The surface that the binder covered on the endoribonuclease YbeY, from Bacillota, ran across several strands and out onto neighbouring loops and helices. It was rich in acidic side chains, with hydrophobic ones set among them. Our starting point was a minibinder of 71 residues. Every structure and outcome here was predicted by a model, and none was checked by experiment.

The target sequence: MIYIDNRQNSITVDENLQNTIREVIDYALKEEGMKISYEVSVIFVDNETIREINRENREVDKVTDVLSFPMLEYGEGKVFKDIYEECDFEDEYFDEGNLVLGDIALSLERAEEQSKEYGHSFLREAAYLTVHSVLHLMGYDHMVDEDKIKMRKREEEILSHFDINR

The starting binder: QVRSFRVLRIALPGPVRLDARVEDLAGRLRDGIFRVPVDEEKYKTAAAKRRYARQFARAHRDEYVRAILDQ

In silico complex, binder last:
């Protein structure tokens, strides 16, 4: 189950965007070893709102593009496939029969700005940020060079499945 | 009475907060943000606190629904 909540008016949210986000999330999760029913919540926000969320959660008052809030714990350098692929989860991890993986806050305003800066379509940038967020929910990290390279490789592999390269 | 109650996200760090949504019987969406009391000696990781907050919201569903509708 993928919930999308639009909380911004700066960028038009159409069916193509919403369907792309859902398809990207589902594909990325399955590629990362998700075999059971899951829940992910996505909130579309503007720059002001994501700055506020970032300040509240990271004690840093600046605009960012996407924030991820995972429900699962990972060991250092470990991802979902390493730990949870064959796991029997306790009932506390579920809501209405779905494994709750976490939440994503995505600034569509920032995504549009970045698409112009990088020379990509808005849809391509939104899809990239979505993959990036899902990998964080699945335990990927980019704080050390080895983990950053691993994460970037997976992002590129996942995105290559979707014919949205411009 | 409502059509649905859903937890949208759990905000951390600092005081644990949940962002929840109610769909009323007319299909209107209403949101609320609430502090969740979390025993930080028992729930030491961000993920554990989020899981507890969702369970707490489920256990206190009627109170949250009433609070949102009264806004």

Each mutant was made by substitution in the best binder so far, which I will call the incumbent.

## Mutant 1: A11L+R51Q

The model's output for A11L+R51Q was impaired binding. On the binder's first strand, A11 had only grazed target N57. On its helix, R51 had rested against target M71 and Y93, hydrogen-bonded to the M71 backbone and formed a salt bridge with E92. Glutamine lacks the charge for that bridge, but the mutant could not be placed reliably, and either substitution might have been responsible.

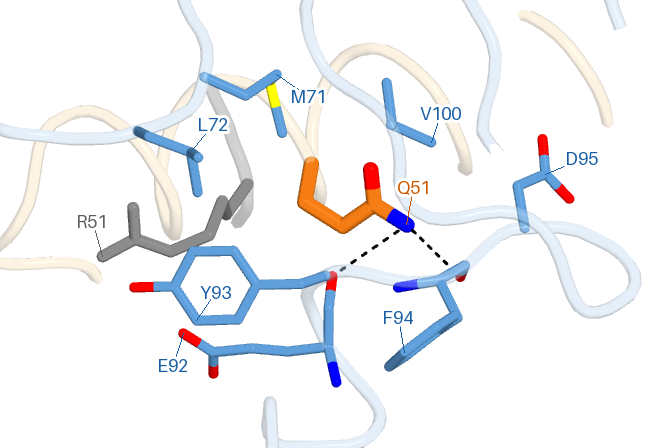
R51Q near target M71, E92 and Y93, with the old side chain gray, the new one orange and target residues blue. The close-ups each come from a single predicted structure, whose polar contacts are dashed; the text counts only contacts that most of the models share.

## Mutant 2: R6Y

Benchmarked against the incumbent, R6Y ranked lower for predicted binding. From the first strand, R6 had lain against target Y3, paired with D5 and hydrogen-bonded to S41. With tyrosine, no dependable arrangement emerged. A rigid, neutral ring was presumably a poor substitute for a flexible cation beside an aspartate.

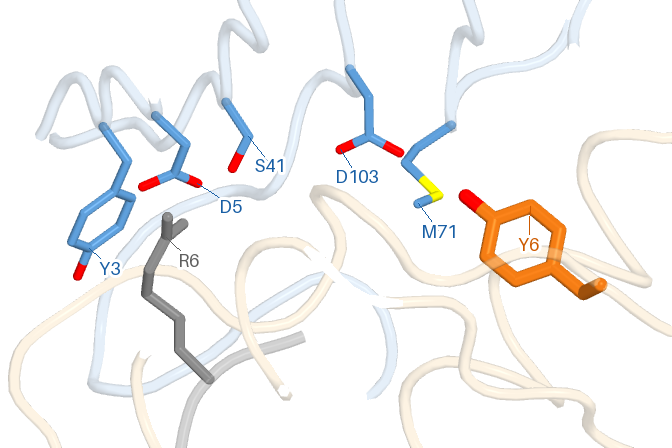
R6Y laid onto the earlier pose, beside target Y3, D5 and S41.

## Mutant 3: A47L

The computed verdict on A47L was reduced binding. This helix alanine had nestled against target M71 and E73. The leucine mutant found no clear placement, which suggested that there was little room for a branched side chain.

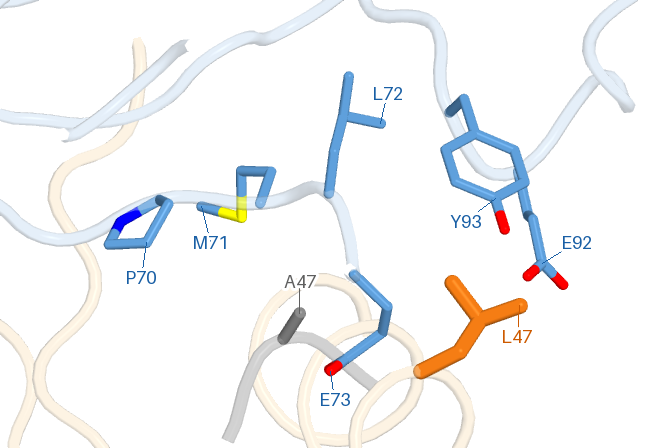
A47L laid onto the earlier pose, beside target M71, L72 and E73.

## Mutant 4: I10F+R50I+R51Y

With I10F+R50I+R51Y, predicted recognition of the target was poorer than the incumbent's. Strand residue I10 had brushed target M71 and D103. In the helix, R50 had lain along target F69, P70 and M71, hydrogen-bonding to the P70 backbone. Isoleucine's side chain cannot make that bond, nor tyrosine the R51 salt bridge. The modelled complex was too uncertain to divide the blame.

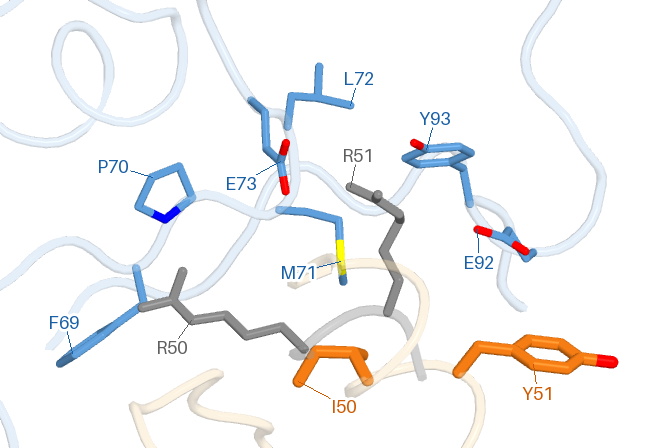
R50I and R51Y with target F69, P70, M71, E92 and Y93.

## Mutant 5: V7A+R17E

The model's guess was that V7A+R17E weakened binding. V7, on the first strand, had scarcely reached target S41, and R17, on the second, had no steady partner. The mutant lacked a trustworthy pose, and those sparse contacts did not explain why.

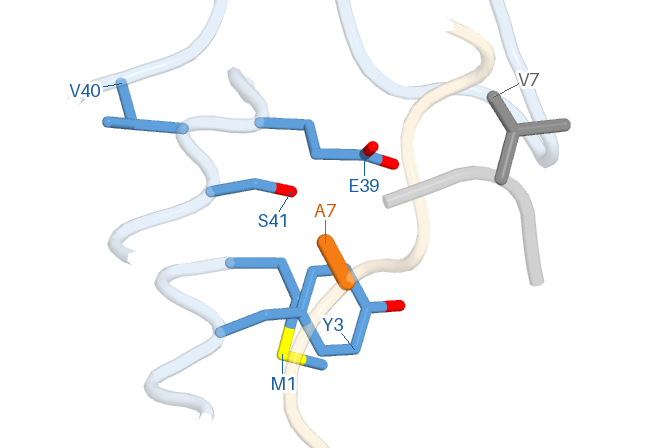
V7A laid onto the earlier pose, near target Y3, E39 and S41.

## Mutant 6: L8Y+T45F+R51F

Per the model, L8Y+T45F+R51F probably lowered affinity. Strand residue L8 had skimmed the target around I43 and D103, while loop residue T45 had hydrogen-bonded to target E73. No convincing complex came back. The phenylalanines removed a hydroxyl and a charge, so lost polar contacts or added bulk could have been the cause.

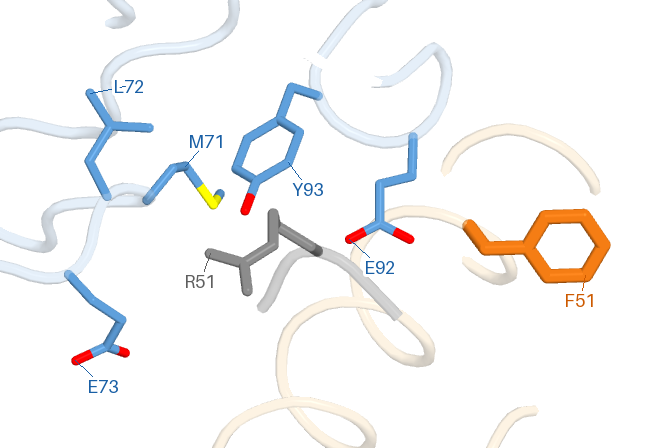
R51F laid onto the earlier pose, near target M71, E92 and Y93.

## Mutant 7: A48R

For A48R, the model returned impaired binding. A48, in the helix, had made only glancing contact with target E73. An arginine beside a glutamate might have formed a salt bridge, yet the binder's position became uncertain. A nearby opposite charge was apparently not enough.

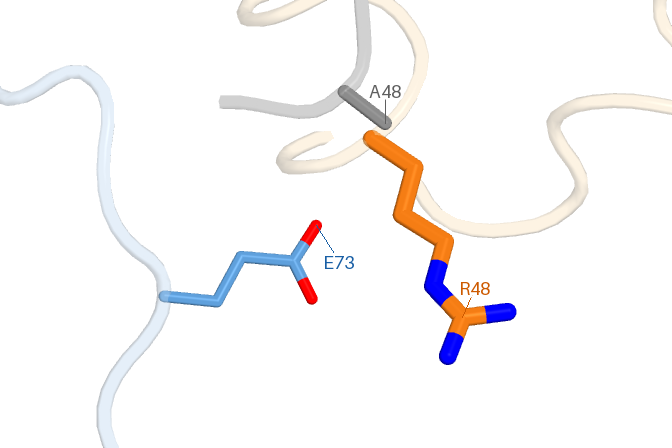
A48R beside target E73.

## Mutant 8: R51I

Set against the incumbent, still the starting design, R51I ranked lower for predicted binding. Here R51 was replaced on its own, and again the binder could not be seated reliably. Isoleucine offered a hydrophobic surface to target M71 and Y93, so I inferred that arginine's reach and charged tip mattered too.

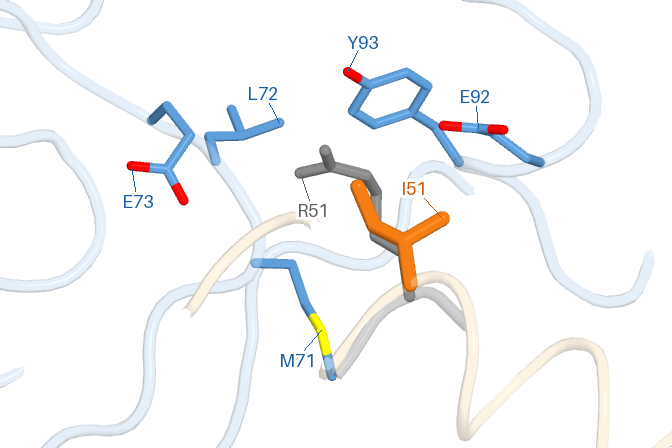
R51I laid onto the earlier pose, near target M71, E92 and Y93.

## Mutant 9: P15G+R21Q+Q55R

The verdict on P15G+R21Q+Q55R was improved predicted binding, and it became the incumbent. On the second strand, R21 had paired with target D5 but sat near the like charge of R7; neutral Q21 rested against that arginine. In the helix, R55 kept glutamine's contact with target E92 and added a salt bridge. Position 15 had no steady partner before or after.

The binder also shifted: its L8 settled onto target I43 and its R6 gained a backbone hydrogen bond to target R7, while its D19 and R54 lost salt bridges to target R7 and D103, respectively. Better charge matching was a plausible explanation, though no substitution was tested alone.

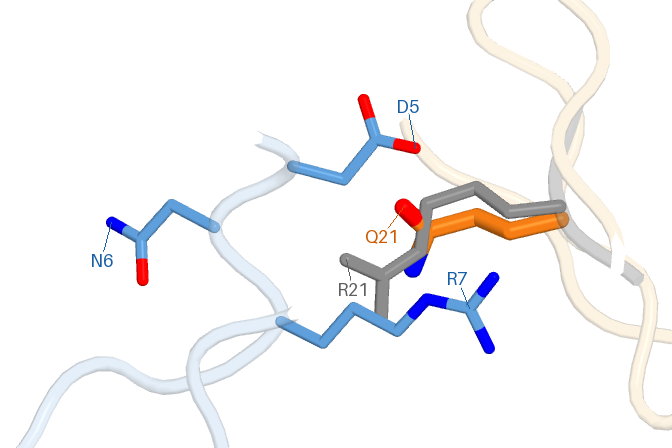
R21Q with target D5, N6 and R7, the old binder laid onto the new pose.

## Mutant 10: L8Q+T45H+R58Y

In the L8Q+T45H+R58Y mutant, modelled recognition was far poorer than in the incumbent. L8 had sat among target I43, I53, F69 and D103, a largely hydrophobic patch that probably suited glutamine badly. T45 had bonded to target E73, and helix residue R58 had paired with target D95. Without a credible new pose, these possible losses could not be separated.

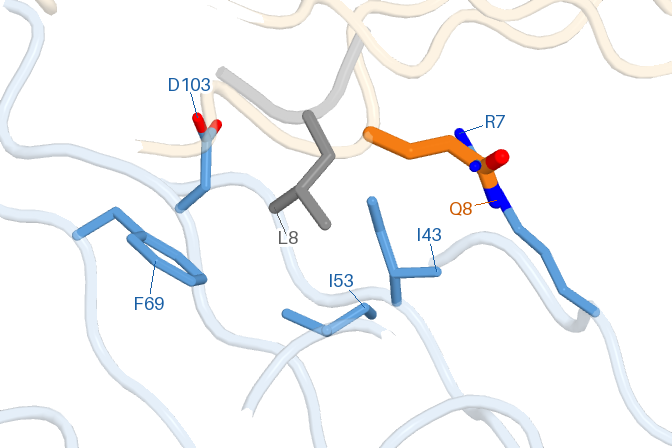
L8Q laid onto the earlier pose, among target I43, I53, F69 and D103.

## Mutant 11: D19Q+R51F+R54W

The model's estimate was that D19Q+R51F+R54W greatly weakened binding. Strand residue D19 had made a backbone hydrogen bond to target R7, while R51 and R54 had paired with target E73 and D95. The new contacts were unresolved, but trading both cations for bulky rings may have suited this acidic surface poorly.

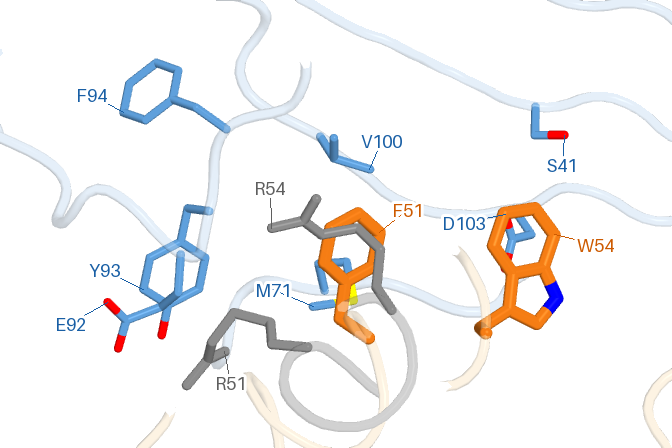
R51F and R54W with target M71, E92, Y93 and V100.

## Mutant 12: T45S+R54L

According to the model, T45S+R54L probably boosted affinity, and both substitutions were carried forward. Serine preserved threonine's hydroxyl and its hydrogen bond to target E73. L54 gave up the salt bridge to target D95 and lay against M71, D95 and V100. Hydrophobic contact may have repaid that loss, although serine's share remained unknown.

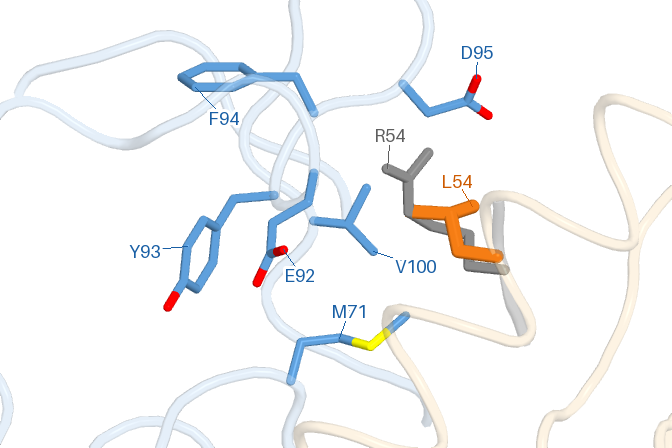
R54L with target M71, D95 and V100.

## Mutant 13: L29F+R50K

The model's output for L29F+R50K was severely impaired binding. Position 29, on the third strand, lost its faint contact with target N6. K50 abandoned arginine's place along target F69, P70 and M71 for salt bridges with E39 and D95. The binder shifted, and its L8 lost target F69. Charge alone seemed unable to replace R50, though F29 may have contributed.

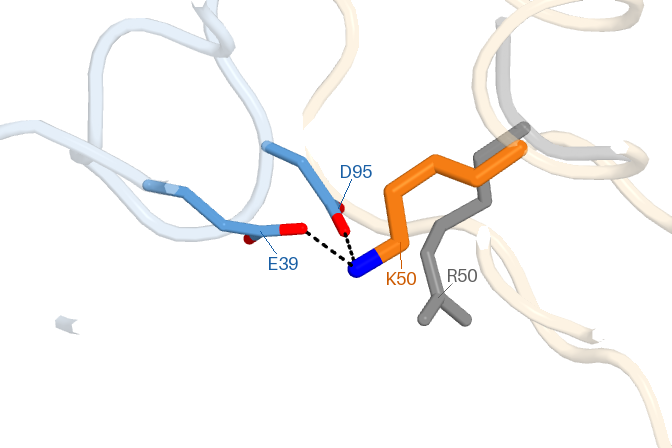
R50K with target E39 and D95, the old binder laid onto the new pose.

## Mutant 14: Q21F

Compared with the incumbent, Q21F ranked far lower for predicted binding. Glutamine had leaned on target R7, and with phenylalanine the model found no secure fit. A large nonpolar ring was probably hard to accommodate at this polar spot.

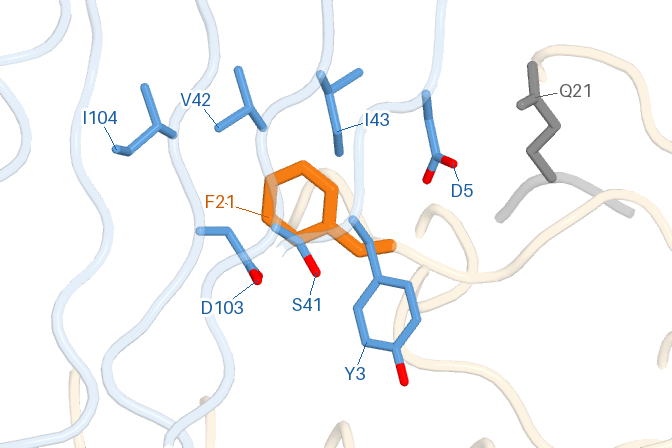
Q21F laid onto the earlier pose, with target Y3, D5, S41 and I43.

## Mutant 15: R9P

The computed verdict on R9P was improved binding, making it the incumbent. On the first strand, R9 had touched target M71 and held D103 through a salt bridge and a backbone hydrogen bond. Proline merely grazed target F69, M71 and D103. The benefit may have been indirect: binder L8 gained contact with target I53, and binder R58 with target E39 and D95. But binder I10 and L54 lost contacts, so the explanation was incomplete.

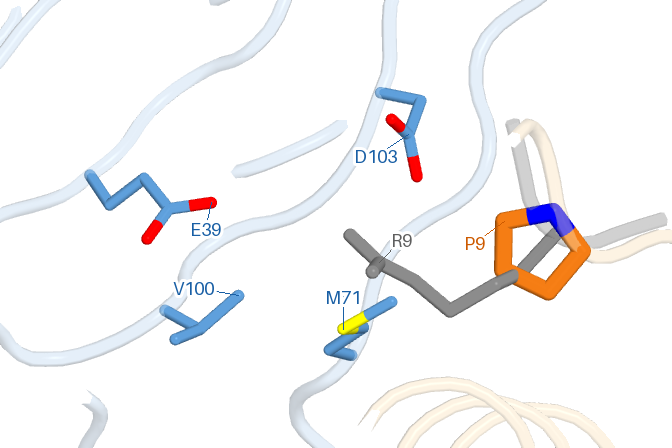
R9P with target E39, M71, V100 and D103.

## Mutant 16: R6K+A48G+R50E

With R6K+A48G+R50E, predicted recognition fell far below the incumbent's. R6 had engaged target Y3, D5, R7, E39 and S41, a network that lysine might not sustain. Glycine at 48 could have loosened the helix, and glutamate at 50 brought negative charge toward an acidic surface where arginine had bonded to target P70. No reliable structure distinguished these possibilities.

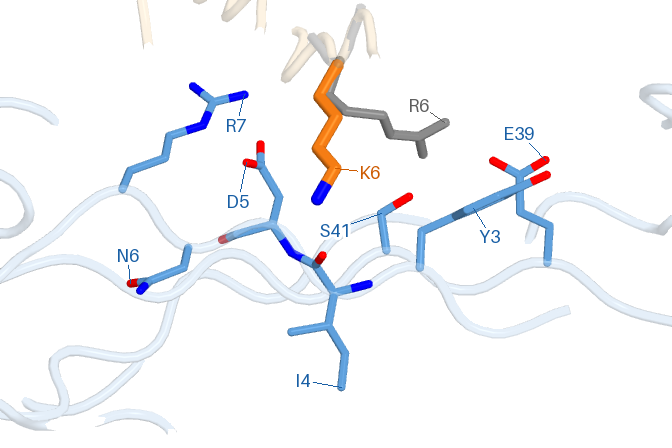
R6K laid onto the earlier pose, near target Y3, D5, E39 and S41.

## Mutant 17: P9E+A47S+L54R

The model's guess was that P9E+A47S+L54R weakened binding. S47 added hydrogen bonds to the target backbone at P70 and L72, and R54 exchanged leucine's contact with target M71 for salt bridges to E39 and D95. However, E9 sat near the like charge of target D103, while binder L8 lost target I53 and binder R58 lost target E39. Repulsion and these losses may have outweighed the new bonds.

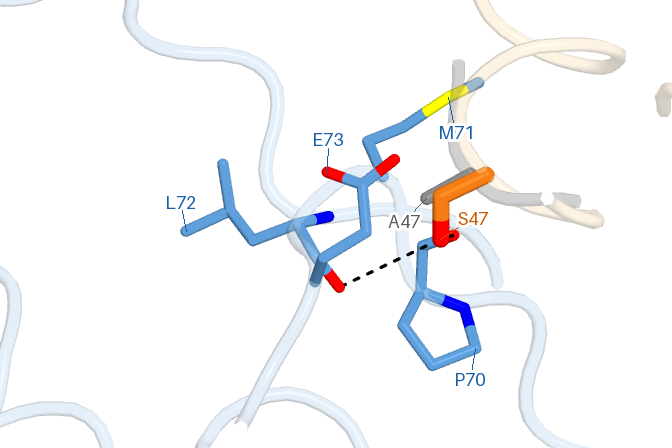
A47S with target P70, M71, L72 and E73.

## The design and its lessons

The best design overall was mutant 15, carrying R9P+P15G+R21Q+T45S+R54L+Q55R. Its predicted binding was far better than the starting binder's, and its interface was modelled with confidence.

Its sequence: QVRSFRVLPIALPGGVRLDAQVEDLAGRLRDGIFRVPVDEEKYKSAAAKRRYALRFARAHRDEYVRAILDQ

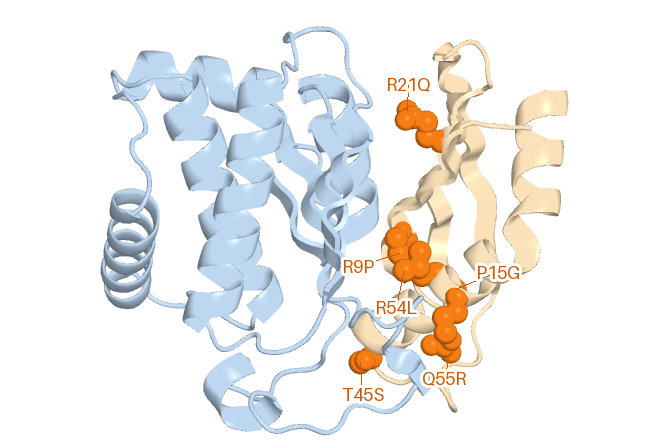
The final complex, with the target pale blue, the binder pale orange and side chains that differ from the start as orange spheres.

So what did this target want? On the binder's strands, the predictions favored arginine at 6 for the patch around target E39 and S41, leucine at 8 against target I43, I53 and F69, proline at 9, and a neutral, polar side chain at 21 beside target R7. In the loop, they favored a small hydroxyl-bearing residue at 45 for target E73. Along the helix, they favored a small residue at 47, arginines at 50 and 51 reaching the target backbone at P70 and M71, leucine at 54 against target M71, and arginines at 55 and 58 facing the target's acids. Several of these preferences rested only on combined substitutions.

The clearest things to avoid, each predicted to hurt on its own, were aromatic rings at 6 or 21, leucine at 47, arginine at 48, and a hydrophobic replacement for R51.